The binder covers a mixed surface on the Nocardia transcriptional activator FeaR: an exposed strand near the N-terminus, a neighbouring helix with hydrophobic and acidic side chains, and the charged strands and loops around them.

The target sequence is: MAGEAVVEEASTADVDPRERVDYWAELVDAFQGVRLNYEFGSATDFFGRIRRHRTDTYQIVGRESDPIVYTRAATHIRADPDDDYRLVMPLTGRFDLSSDDRTGSLQPGMGSLITINRPLSFTACSGTHGLIMTIPRREIEHRLNRAEPPARPLDLSSGLGRVAATMLTGLYEEAGALTATQFDAVAERLVDLICMLALGSVPTTNSHLGEVESTVRRYIRRHAGNPDLSSAQIARALGWSVRQVQLALQQAGTTPRELIREERLQLAHARLRNPAYRHTSVTDIALGLGFGSVSSFSTAFRQRFGSTPSSVRE

The starting minibinder, 69 residues long, is: MSRARELVEEFQKRGLRLVSVEPKRDDDGKKYFLVEFENPKGRIIPIRVYYRGEPELDRFLKAFQAAID

Predicted complex (target, then binder):
């Protein structure tokens, strides 16, 4: 006869206008279980309303408020680490998300599956209401076969995505009427759907494989200077399996290993002709691009371009 | 452990001390507990806690009280 799962609610309307911003910060810290910095759009008469339901496994928080920026800094992360995922889904209005080298806008019909173990900024724009579901890291990793979900927003406006969005909204609205067991059973199915969306479609047509091939070629060209570049890194970064990457390049008559080598040779050729590298030895250029030895590099270079690295530099 | 006790323990980790629990009804007639916490600056932080079913008032109050101890 354990206590029943409950819904917690709070609103700034329940406190004096002068206290509302401090009150809101206390609520968000407590309900999300994390430390944040807050920048309020207006310190006077701030409106915010929050509703939470949680079980031993999952949590959904609904937040509706006036404009505000939430910031999670490195100091917060070190003091209060959290490896779990957040599924963010706007119901009304727009949220802007910024982290590391990513920026994005979320509107109704979109969602984002993010982590909070890196610095980030999250802006609730005017007239916003959104749902944030906390999902244990293990639940995501298990379904994605330890691949990371892509940084791109999920399409929650149609098809499978609309079914998932409807389930999340229903869980949130009906949480008080569900047992923890019923809630978790539905939440597990929702996580299944979210992970299916995050993985995307497996390519099954020649035109789709052509698009995969083009994207892989662009990624390799952009990252050829990274000596650690590998098929696994490419697949992880682009949100595909290693097999899909291999199949896409195989249809084009090459392999990931061969294409990486080709792009590194092209980059080496460009560097040898670039005055900014005039003081960098052929050896340092080769090793910096991930070639195992200068002799193997020189052989491959001559075979590819018809000239030695030294002669191209001249 | 009951959800009432867990709620109090969560908030106490954030420096919020439970000071009041009172049964209430909202505008739609739904029953809830008005749970009030005090932050380190002495400000009162009211939270509405809705529950499923009709638990005995004494049992719910005991669960909140046990979380203080």
């Amino acid at each position: 006869m354990a206590g029943e799962a409950v819904v917690e609610e709070a609103s700034t309307a329940d406190v004096d206008p002068r206290e509302r911003v401090d009150y809101w910060a206390e609520l968000v810290d407590a309900f999300q279980g994390v430390r944040l910095n807050y920048e309020f759009g207006s310190a006077t008469d701030f409106f915010g309303r929050i509703r939470r339901h949680r079980t031993d496994t999952y949590q959904i928080v609904g937040r509706e408020s006036d404009p505000i920026v939430y910031t999670r800094a490195a100091t917060h992360i070190r003091a209060d680490p959290d490896d779990d995922y957040r599924l963010v889904m706007p119901l009304t209005g727009r949220f802007d998300l910024s982290s590391d080298d990513r920026t994005g806008s979320l509107q109704p019909g979109m969602g984002s599956l993010i982590t909070i173990n890196r610095p980030l900024s999250f802006t609730a724009c005017s007239g916003t209401h959104g749902l944030i579901m906390t999902i244990p890291r293990r639940e995501i990793e298990h379904r994605l076969n330890r691949a990371e979900p892509p940084a791109r927003p999920l399409d929650l406006s149609s098809g499978l995505g609309r079914v998932a969005a409807t389930m999340l909204t229903g869980l949130y609205e009906e949480a008080g009427a569900l047992t923890a067991t019923q809630f978790d059973a539905v939440a597990e199915r929702l996580v299944d759907l979210i992970c299916m969306l995050a993985l995307g479609s497996v390519p099954t047509t020649n035109s789709h494989l052509g698009e995969v091939e083009s994207t892989v070629r662009r990624y390799i060209r952009r990252h050829a200077g990274n000596p650690d570049l590998s098929s696994a890194q490419i697949a992880r970064a682009l949100g595909w399996s290693v097999r899909q990457v291999q199949l896409a390049l195989q249809q084009a008559g090459t392999t990931p290993r061969e294409l990486i080598r080709e792009e590194r040779l092209q980059l080496a050729h460009a560097r040898l002709r670039n005055p900014a590298y005039r003081h960098t030895s052929v050896t340092d250029i080769a090793l910096g691009l991930g070639f195992g030895s200068v002799s193997s590099f020189s052989t491959a270079f001559r075979q590819r371009f018809g000239s030695t690295p030294s002669s191209v530099r001249e | 452990m009951s959800r009432a006790r867990e709620l109090v323990e969560e908030f106490q980790k954030r420096g919020l001390r439970l000071v009041s629990v009172e049964p209430k009804r909202d505008d739609d007639g739904k029953k809830y507990f008005l749970v009030e916490f005090e932050n380190p600056k002495g400000r009162i932080i009211p939270i509405r806690v809705y529950y499923r079913g009709e638990p005995e008032l004494d049992r719910f109050l005991k669960a909140f009280q046990a979380a203080i101890d």

Every gain, loss or lack of effect described here is estimated by computation rather than measured, as are the structures. At the start, the binder's third strand pairs with the target's strand, binder Arg48 and Tyr50 making backbone hydrogen bonds with target Glu9 and Val7. Binder Ile45, Pro46, Ile47 and Phe11 lie along the target helix. Each candidate is made from, and compared with, the best design so far, called the reference.

What happens when binder Glu6 goes to Arg, Ile45 to Thr and Arg52 to Ile?

The combination is predicted to be neutral, and the reference stays. Arg6 escapes Glu6's closeness to acidic target Asp56 and hydrogen bonds to the Thr55 backbone, but meets another like charge in Arg54. Thr45 still touches target Tyr23 and swaps packing against Glu26 for a hydrogen bond. Ile52 leaves target Leu178 and Thr179 for Ala5 and Gly176. These exchanges may offset one another.

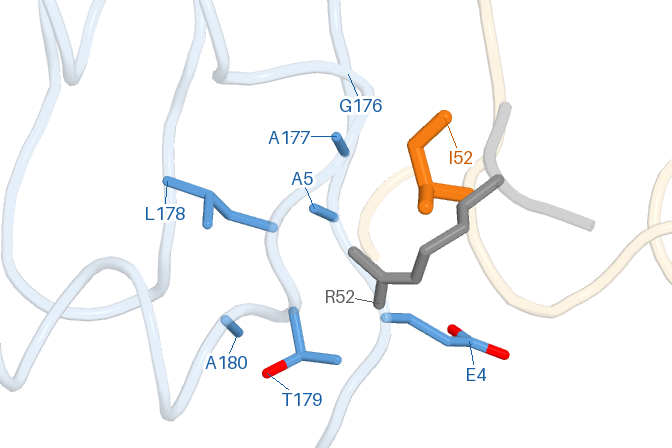
Arg52 to Ile, with the old side chain gray, the new one orange, and target residues including Ala5, Gly176 and Leu178 blue. Throughout, dashed lines are the polar contacts of just the one model drawn; the text follows the consensus of the predictions, so the two can differ.

How does a candidate with Phe11 to Ile, Asn39 to Glu and Arg48 to Gln fare?

It is a far poorer predicted binder and is dropped. It cannot be placed reliably on the target, so its contacts are unknown. Shrinking Phe11 could weaken packing against target Ala30 and Phe31, while the other mutations add negative charge near target Glu26 and remove positive charge near Glu9. None can be singled out.

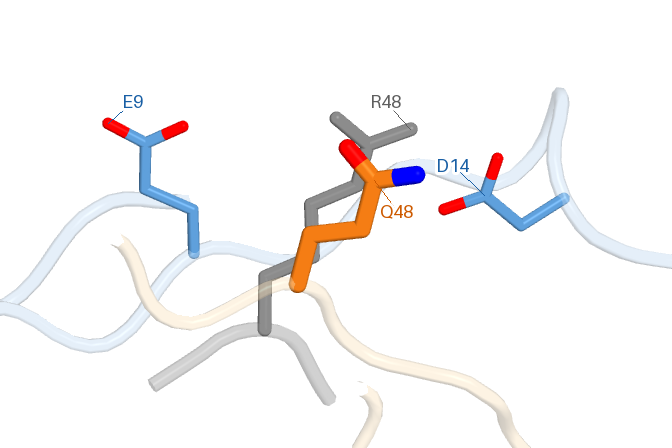
Arg48 to Gln beside target Glu9 and Asp14, with the candidate laid onto the reference's pose.

What is the effect of binder Glu56 to Gln?

It is predicted to be neutral and is not kept. This position in the second helix makes no lasting contact with the target as either acid or amide, which probably explains why its charge matters little.

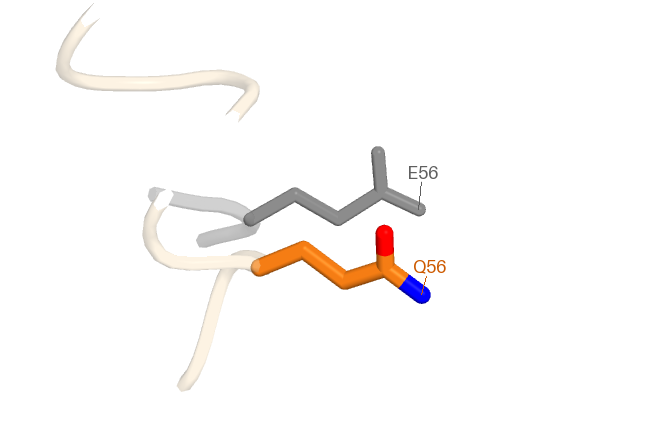
Glu56 to Gln, with no target residue near enough to draw.

What about binder Ile47 to His?

This mutation is predicted to be deleterious and is discarded. Ile47 rests against target Leu27 and Phe31. Histidine keeps Phe31 and adds a hydrogen bond to target Glu8, but loses Leu27, and nearby binder Ile45 loses its packing against Glu26. A new polar bond seems insufficient payment for uncovering part of a hydrophobic patch.

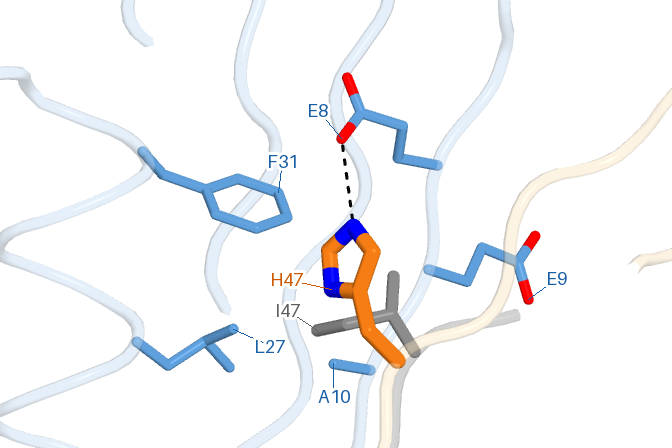
Ile47 to His among target Glu8, Leu27 and Phe31.

What comes of combining Arg3 to Tyr, Leu16 to Tyr and Arg52 to Met in the binder?

The candidate is a poorer predicted binder, so the reference stands. Tyr3 shifts from target Ala5 to Val6 and Glu8, Tyr16 hydrogen bonds to target Glu26, which leucine only grazes, and Met52 trades target Leu178 and Thr179 for Ala5, Gly176 and Ala177. Meanwhile binder Leu7 loses target Glu8, and binder Arg14 loses Gly33. Those losses along the first helix may outweigh the gains, though the responsible mutation is unclear.

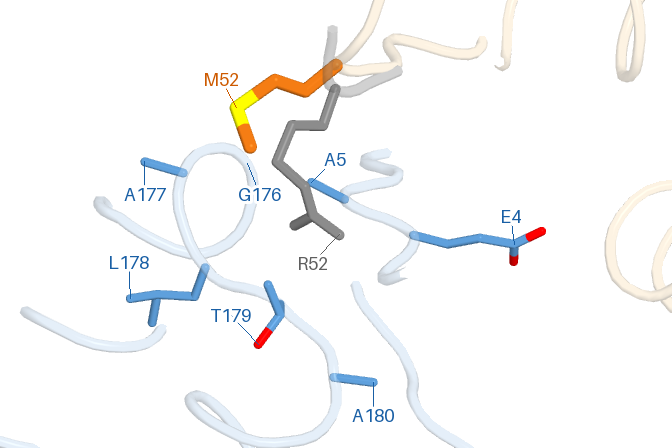
Arg52 to Met near target Ala5 and the stretch from Gly176 to Ala180.

How does the binder respond to Ala67 to Ser?

The change is predicted to be neutral and is left behind. Neither side chain engages the target steadily from this spot in the second helix, so the added hydroxyl has no partner across the interface.

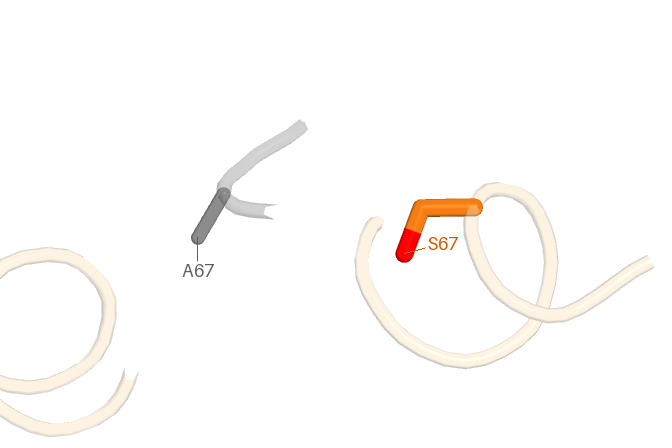
Ala67 to Ser, with the old binder laid onto the new pose and no target residue close enough to show.

And if binder Ser2 goes to Thr, Arg3 to Ala and Tyr50 to Thr?

Together they are predicted to be deleterious, and none is kept. Thr2 only brushes target Glu4. Ala3 removes a positive charge near target Arg54 and makes backbone hydrogen bonds with Glu4 and Arg54, while binder Glu10 loses its salt bridge to Arg54. Thr50 preserves strand pairing with target Val7 but lacks the ring that lies against Glu9. Either loss could contribute.

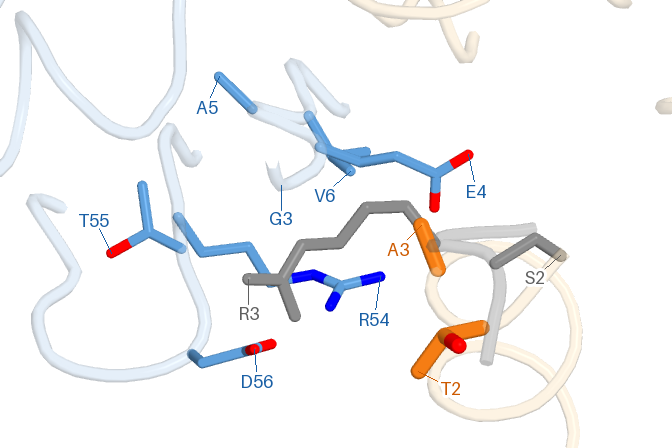
Arg3 to Ala and Ser2 to Thr near target Glu4, Val6 and Arg54.

What does binder Arg48 to Ala do on its own?

It is predicted to be neutral, and arginine stays. Alanine retains both the backbone hydrogen bond and the packing with target Glu9. This suggests that the position works mainly through its backbone, with little need for a long, positive side chain.

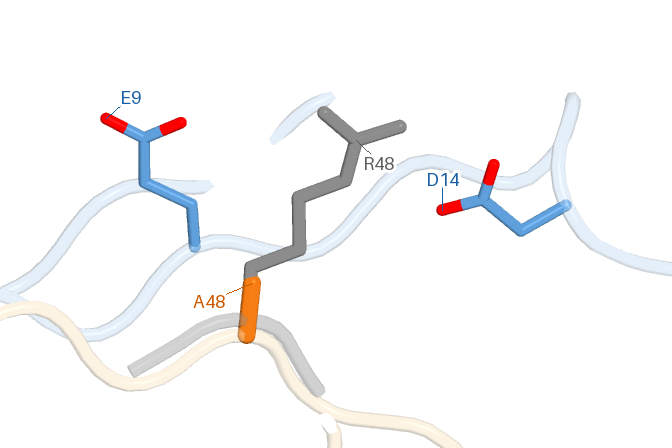
Arg48 to Ala beside target Glu9 and Asp14.

What follows from binder Tyr51 to Trp?

Predicted binding is about the same, so the reference is unchanged. Tyrosine skims target Val6 and tryptophan skims Ala5. From this loop, the larger ring apparently finds little more surface to cover.

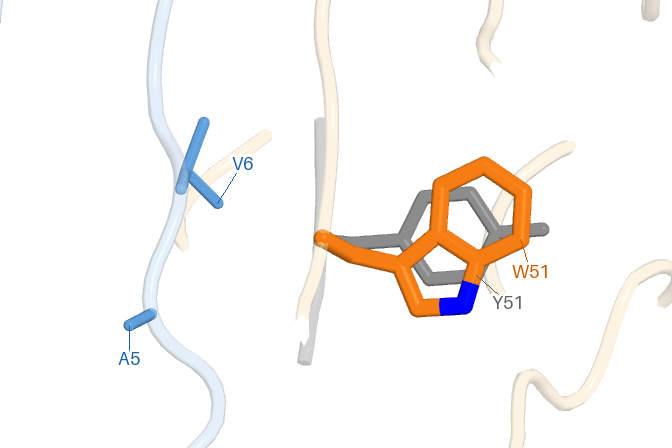
Tyr51 to Trp near target Ala5 and Val6.

How does binder Arg14 to Tyr turn out?

It is predicted to be neutral and is not adopted. Arginine forms a salt bridge with target Asp80 but sits near the like-charged Arg35. Tyrosine gives up both, lying against target Asp29, Ala30, Gly33 and Arg35 and hydrogen bonding to the Gly33 and Val34 backbone. The two arrangements appear similar in worth.

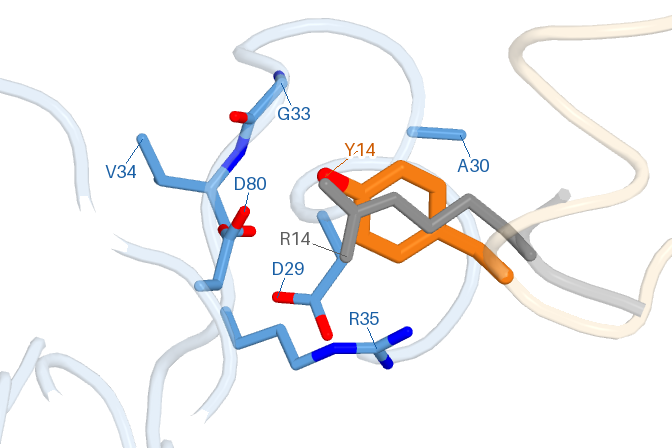
Arg14 to Tyr among target Asp29, Gly33, Arg35 and Asp80.

What if binder Glu10 goes to Phe, Arg48 to Gln and Tyr51 to Glu?

The set is predicted to be strongly deleterious and is rejected. No dependable model of the complex emerges. Replacing Glu10 removes its salt bridges to target Arg52 and Arg54, and the other mutations make the binder more negative near an acidic strand. Gln48 has now appeared in two severe losses, but never alone, and alanine is tolerated there, so its role is unresolved.

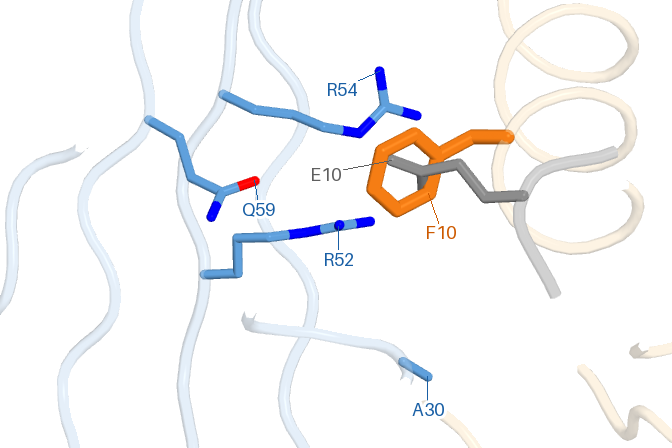
Glu10 to Phe near target Ala30, Arg52 and Arg54.

What is the result of binder Arg52 to Gly?

The mutation is predicted to be neutral, leaving the reference in place. The hydrogen bond to the target Leu178 backbone and the contact with Thr179 disappear, but glycine pairs its backbone with target Ala5, which may compensate.

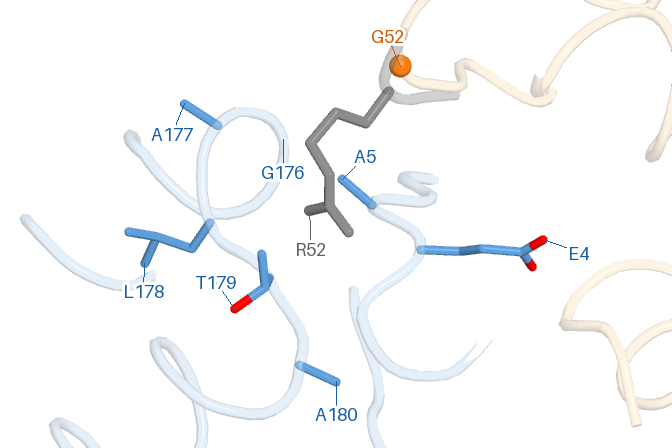
Arg52 to Gly near target Ala5, Leu178 and Thr179.

How about binder Leu16 to Ala?

This candidate is a better predicted binder and becomes the reference. Leu16 hardly reaches target Glu26, and alanine makes no persistent contact. Elsewhere, binder Arg3 moves from target Ala5 to Val6 and gains a backbone hydrogen bond with Arg54, binder Arg14 trades its Gly33 hydrogen bond for contact with Asp29, and binder Leu7 loses Glu8. The contacts do not clearly explain the gain; a smaller loop residue may let the first helix settle differently.

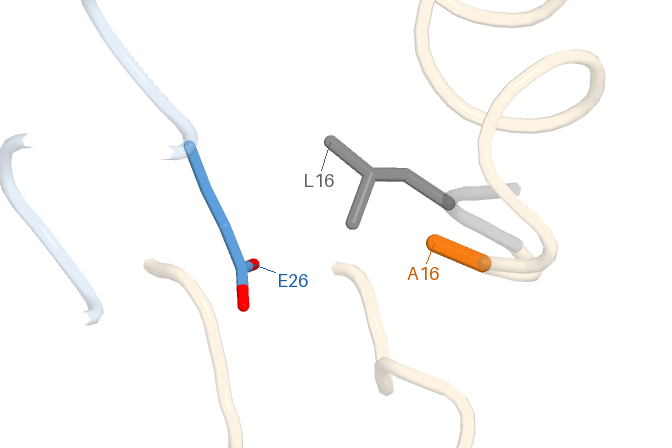
Leu16 to Ala near target Glu26.

With Ala16 in place, what do binder Glu10 to Tyr, Arg43 to Leu and Arg48 to Lys bring?

They are predicted to be beneficial, and all three enter the reference. Tyr10 gives up a salt bridge with target Arg52 to lie against Ala30 and hydrogen bond to the Asp29 and Ala30 backbone. Phenylalanine, tried earlier, lacks the hydroxyl for such bonding. Leu43 still touches target Glu19 and replaces a salt bridge to Asp22 with packing, while Lys48 keeps arginine's contacts with Glu9. Binder Tyr50 also gains packing against target Val7 and a hydrogen bond to Glu9. The credit belongs to the set as a whole.

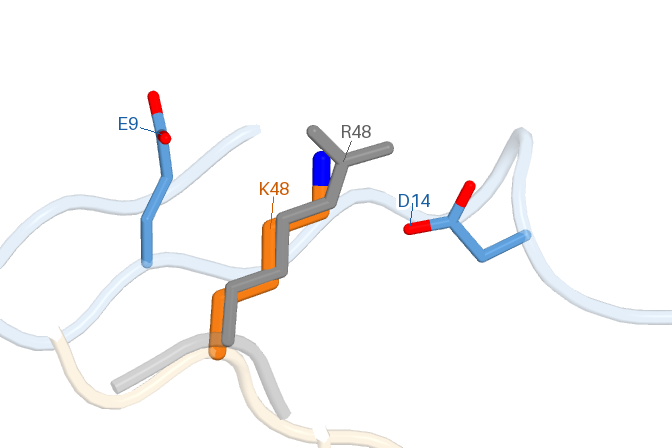
Arg48 to Lys beside target Glu9 and Asp14.

What does binder Val49 to Ser do to this reference?

It gives a poorer predicted binder and is not retained. Valine sits against target Glu8 in the middle of the paired strand, whereas serine only grazes Val6, Val7 and Glu8, and binder Tyr50 loses its hydrogen bond to Glu9. Valine's branched side chain favors strand geometry and probably supports the pairing better.

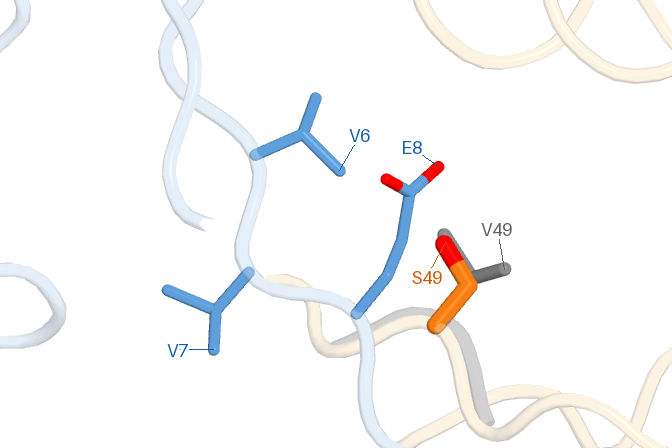
Val49 to Ser opposite target Val6, Val7 and Glu8, with the old binder laid onto the new pose.

How does binder Arg52 to Leu compare?

It is predicted to be deleterious, so arginine remains. Leucine touches target Gly176 but loses the hydrogen bond to Leu178, and binder Tyr50 loses its Val7 packing and Glu9 hydrogen bond. Unlike glycine, which is neutral in the starting design, leucine gains no backbone bond with Ala5. That may explain the difference, although the surrounding sequence also differs.

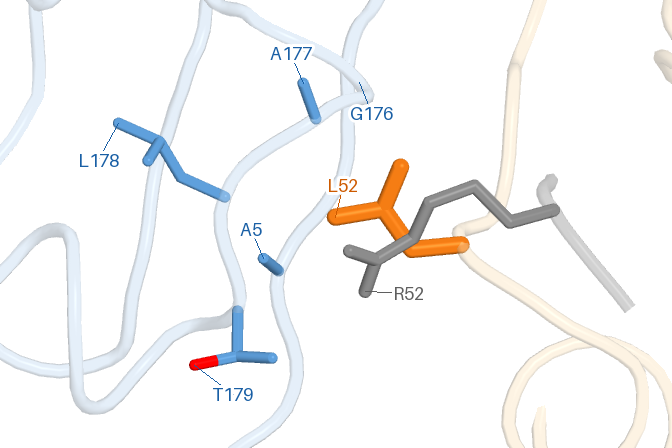
Arg52 to Leu near target Ala5, Gly176 and Leu178.

Which design comes out best overall?

It carries Glu10 to Tyr, Leu16 to Ala, Arg43 to Leu and Arg48 to Lys, and is a far better predicted binder than the start, with a confidently modelled interface.

Its sequence is: MSRARELVEYFQKRGARLVSVEPKRDDDGKKYFLVEFENPKGLIIPIKVYYRGEPELDRFLKAFQAAID

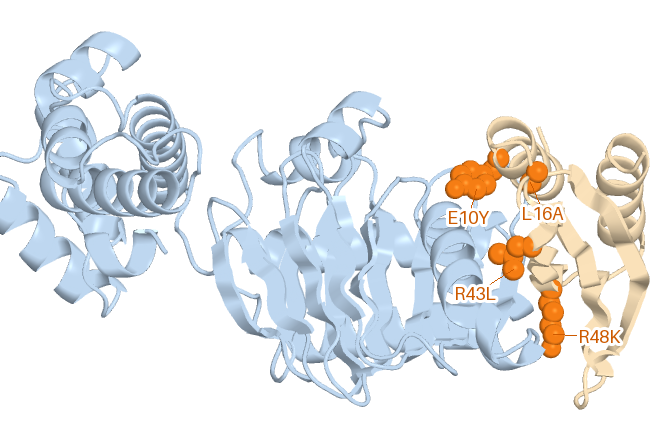
The final complex, with the target pale blue, the binder pale orange and the side chains that differ from the start as orange spheres.

What does this target want from a binder?

The predictions favor a strand that pairs with target Val7 and Glu9 through the backbone of binder positions 50 and 48. Position 48 accepts arginine, alanine or lysine, while 49 prefers valine to serine, and 50 probably benefits from tyrosine. Nonpolar binder Ile45, Pro46, Ile47 and Phe11 cover the target helix at Tyr23, Leu27, Ala30 and Phe31. Around this core, the predictions favor small alanine at binder position 16, and Tyr10, Leu43 and Lys48 together. Binder position 52 appears to suit a residue that keeps a hydrogen bond to the target backbone, although such a bond does not guarantee a good result.

The predictions disfavor the polar replacements histidine at 47 and serine at 49, as well as leucine at 52. Less certainly, they argue against shrinking Phe11 or Tyr50 and against adding acids near the target's acidic surface, since those mutations occur only in combinations.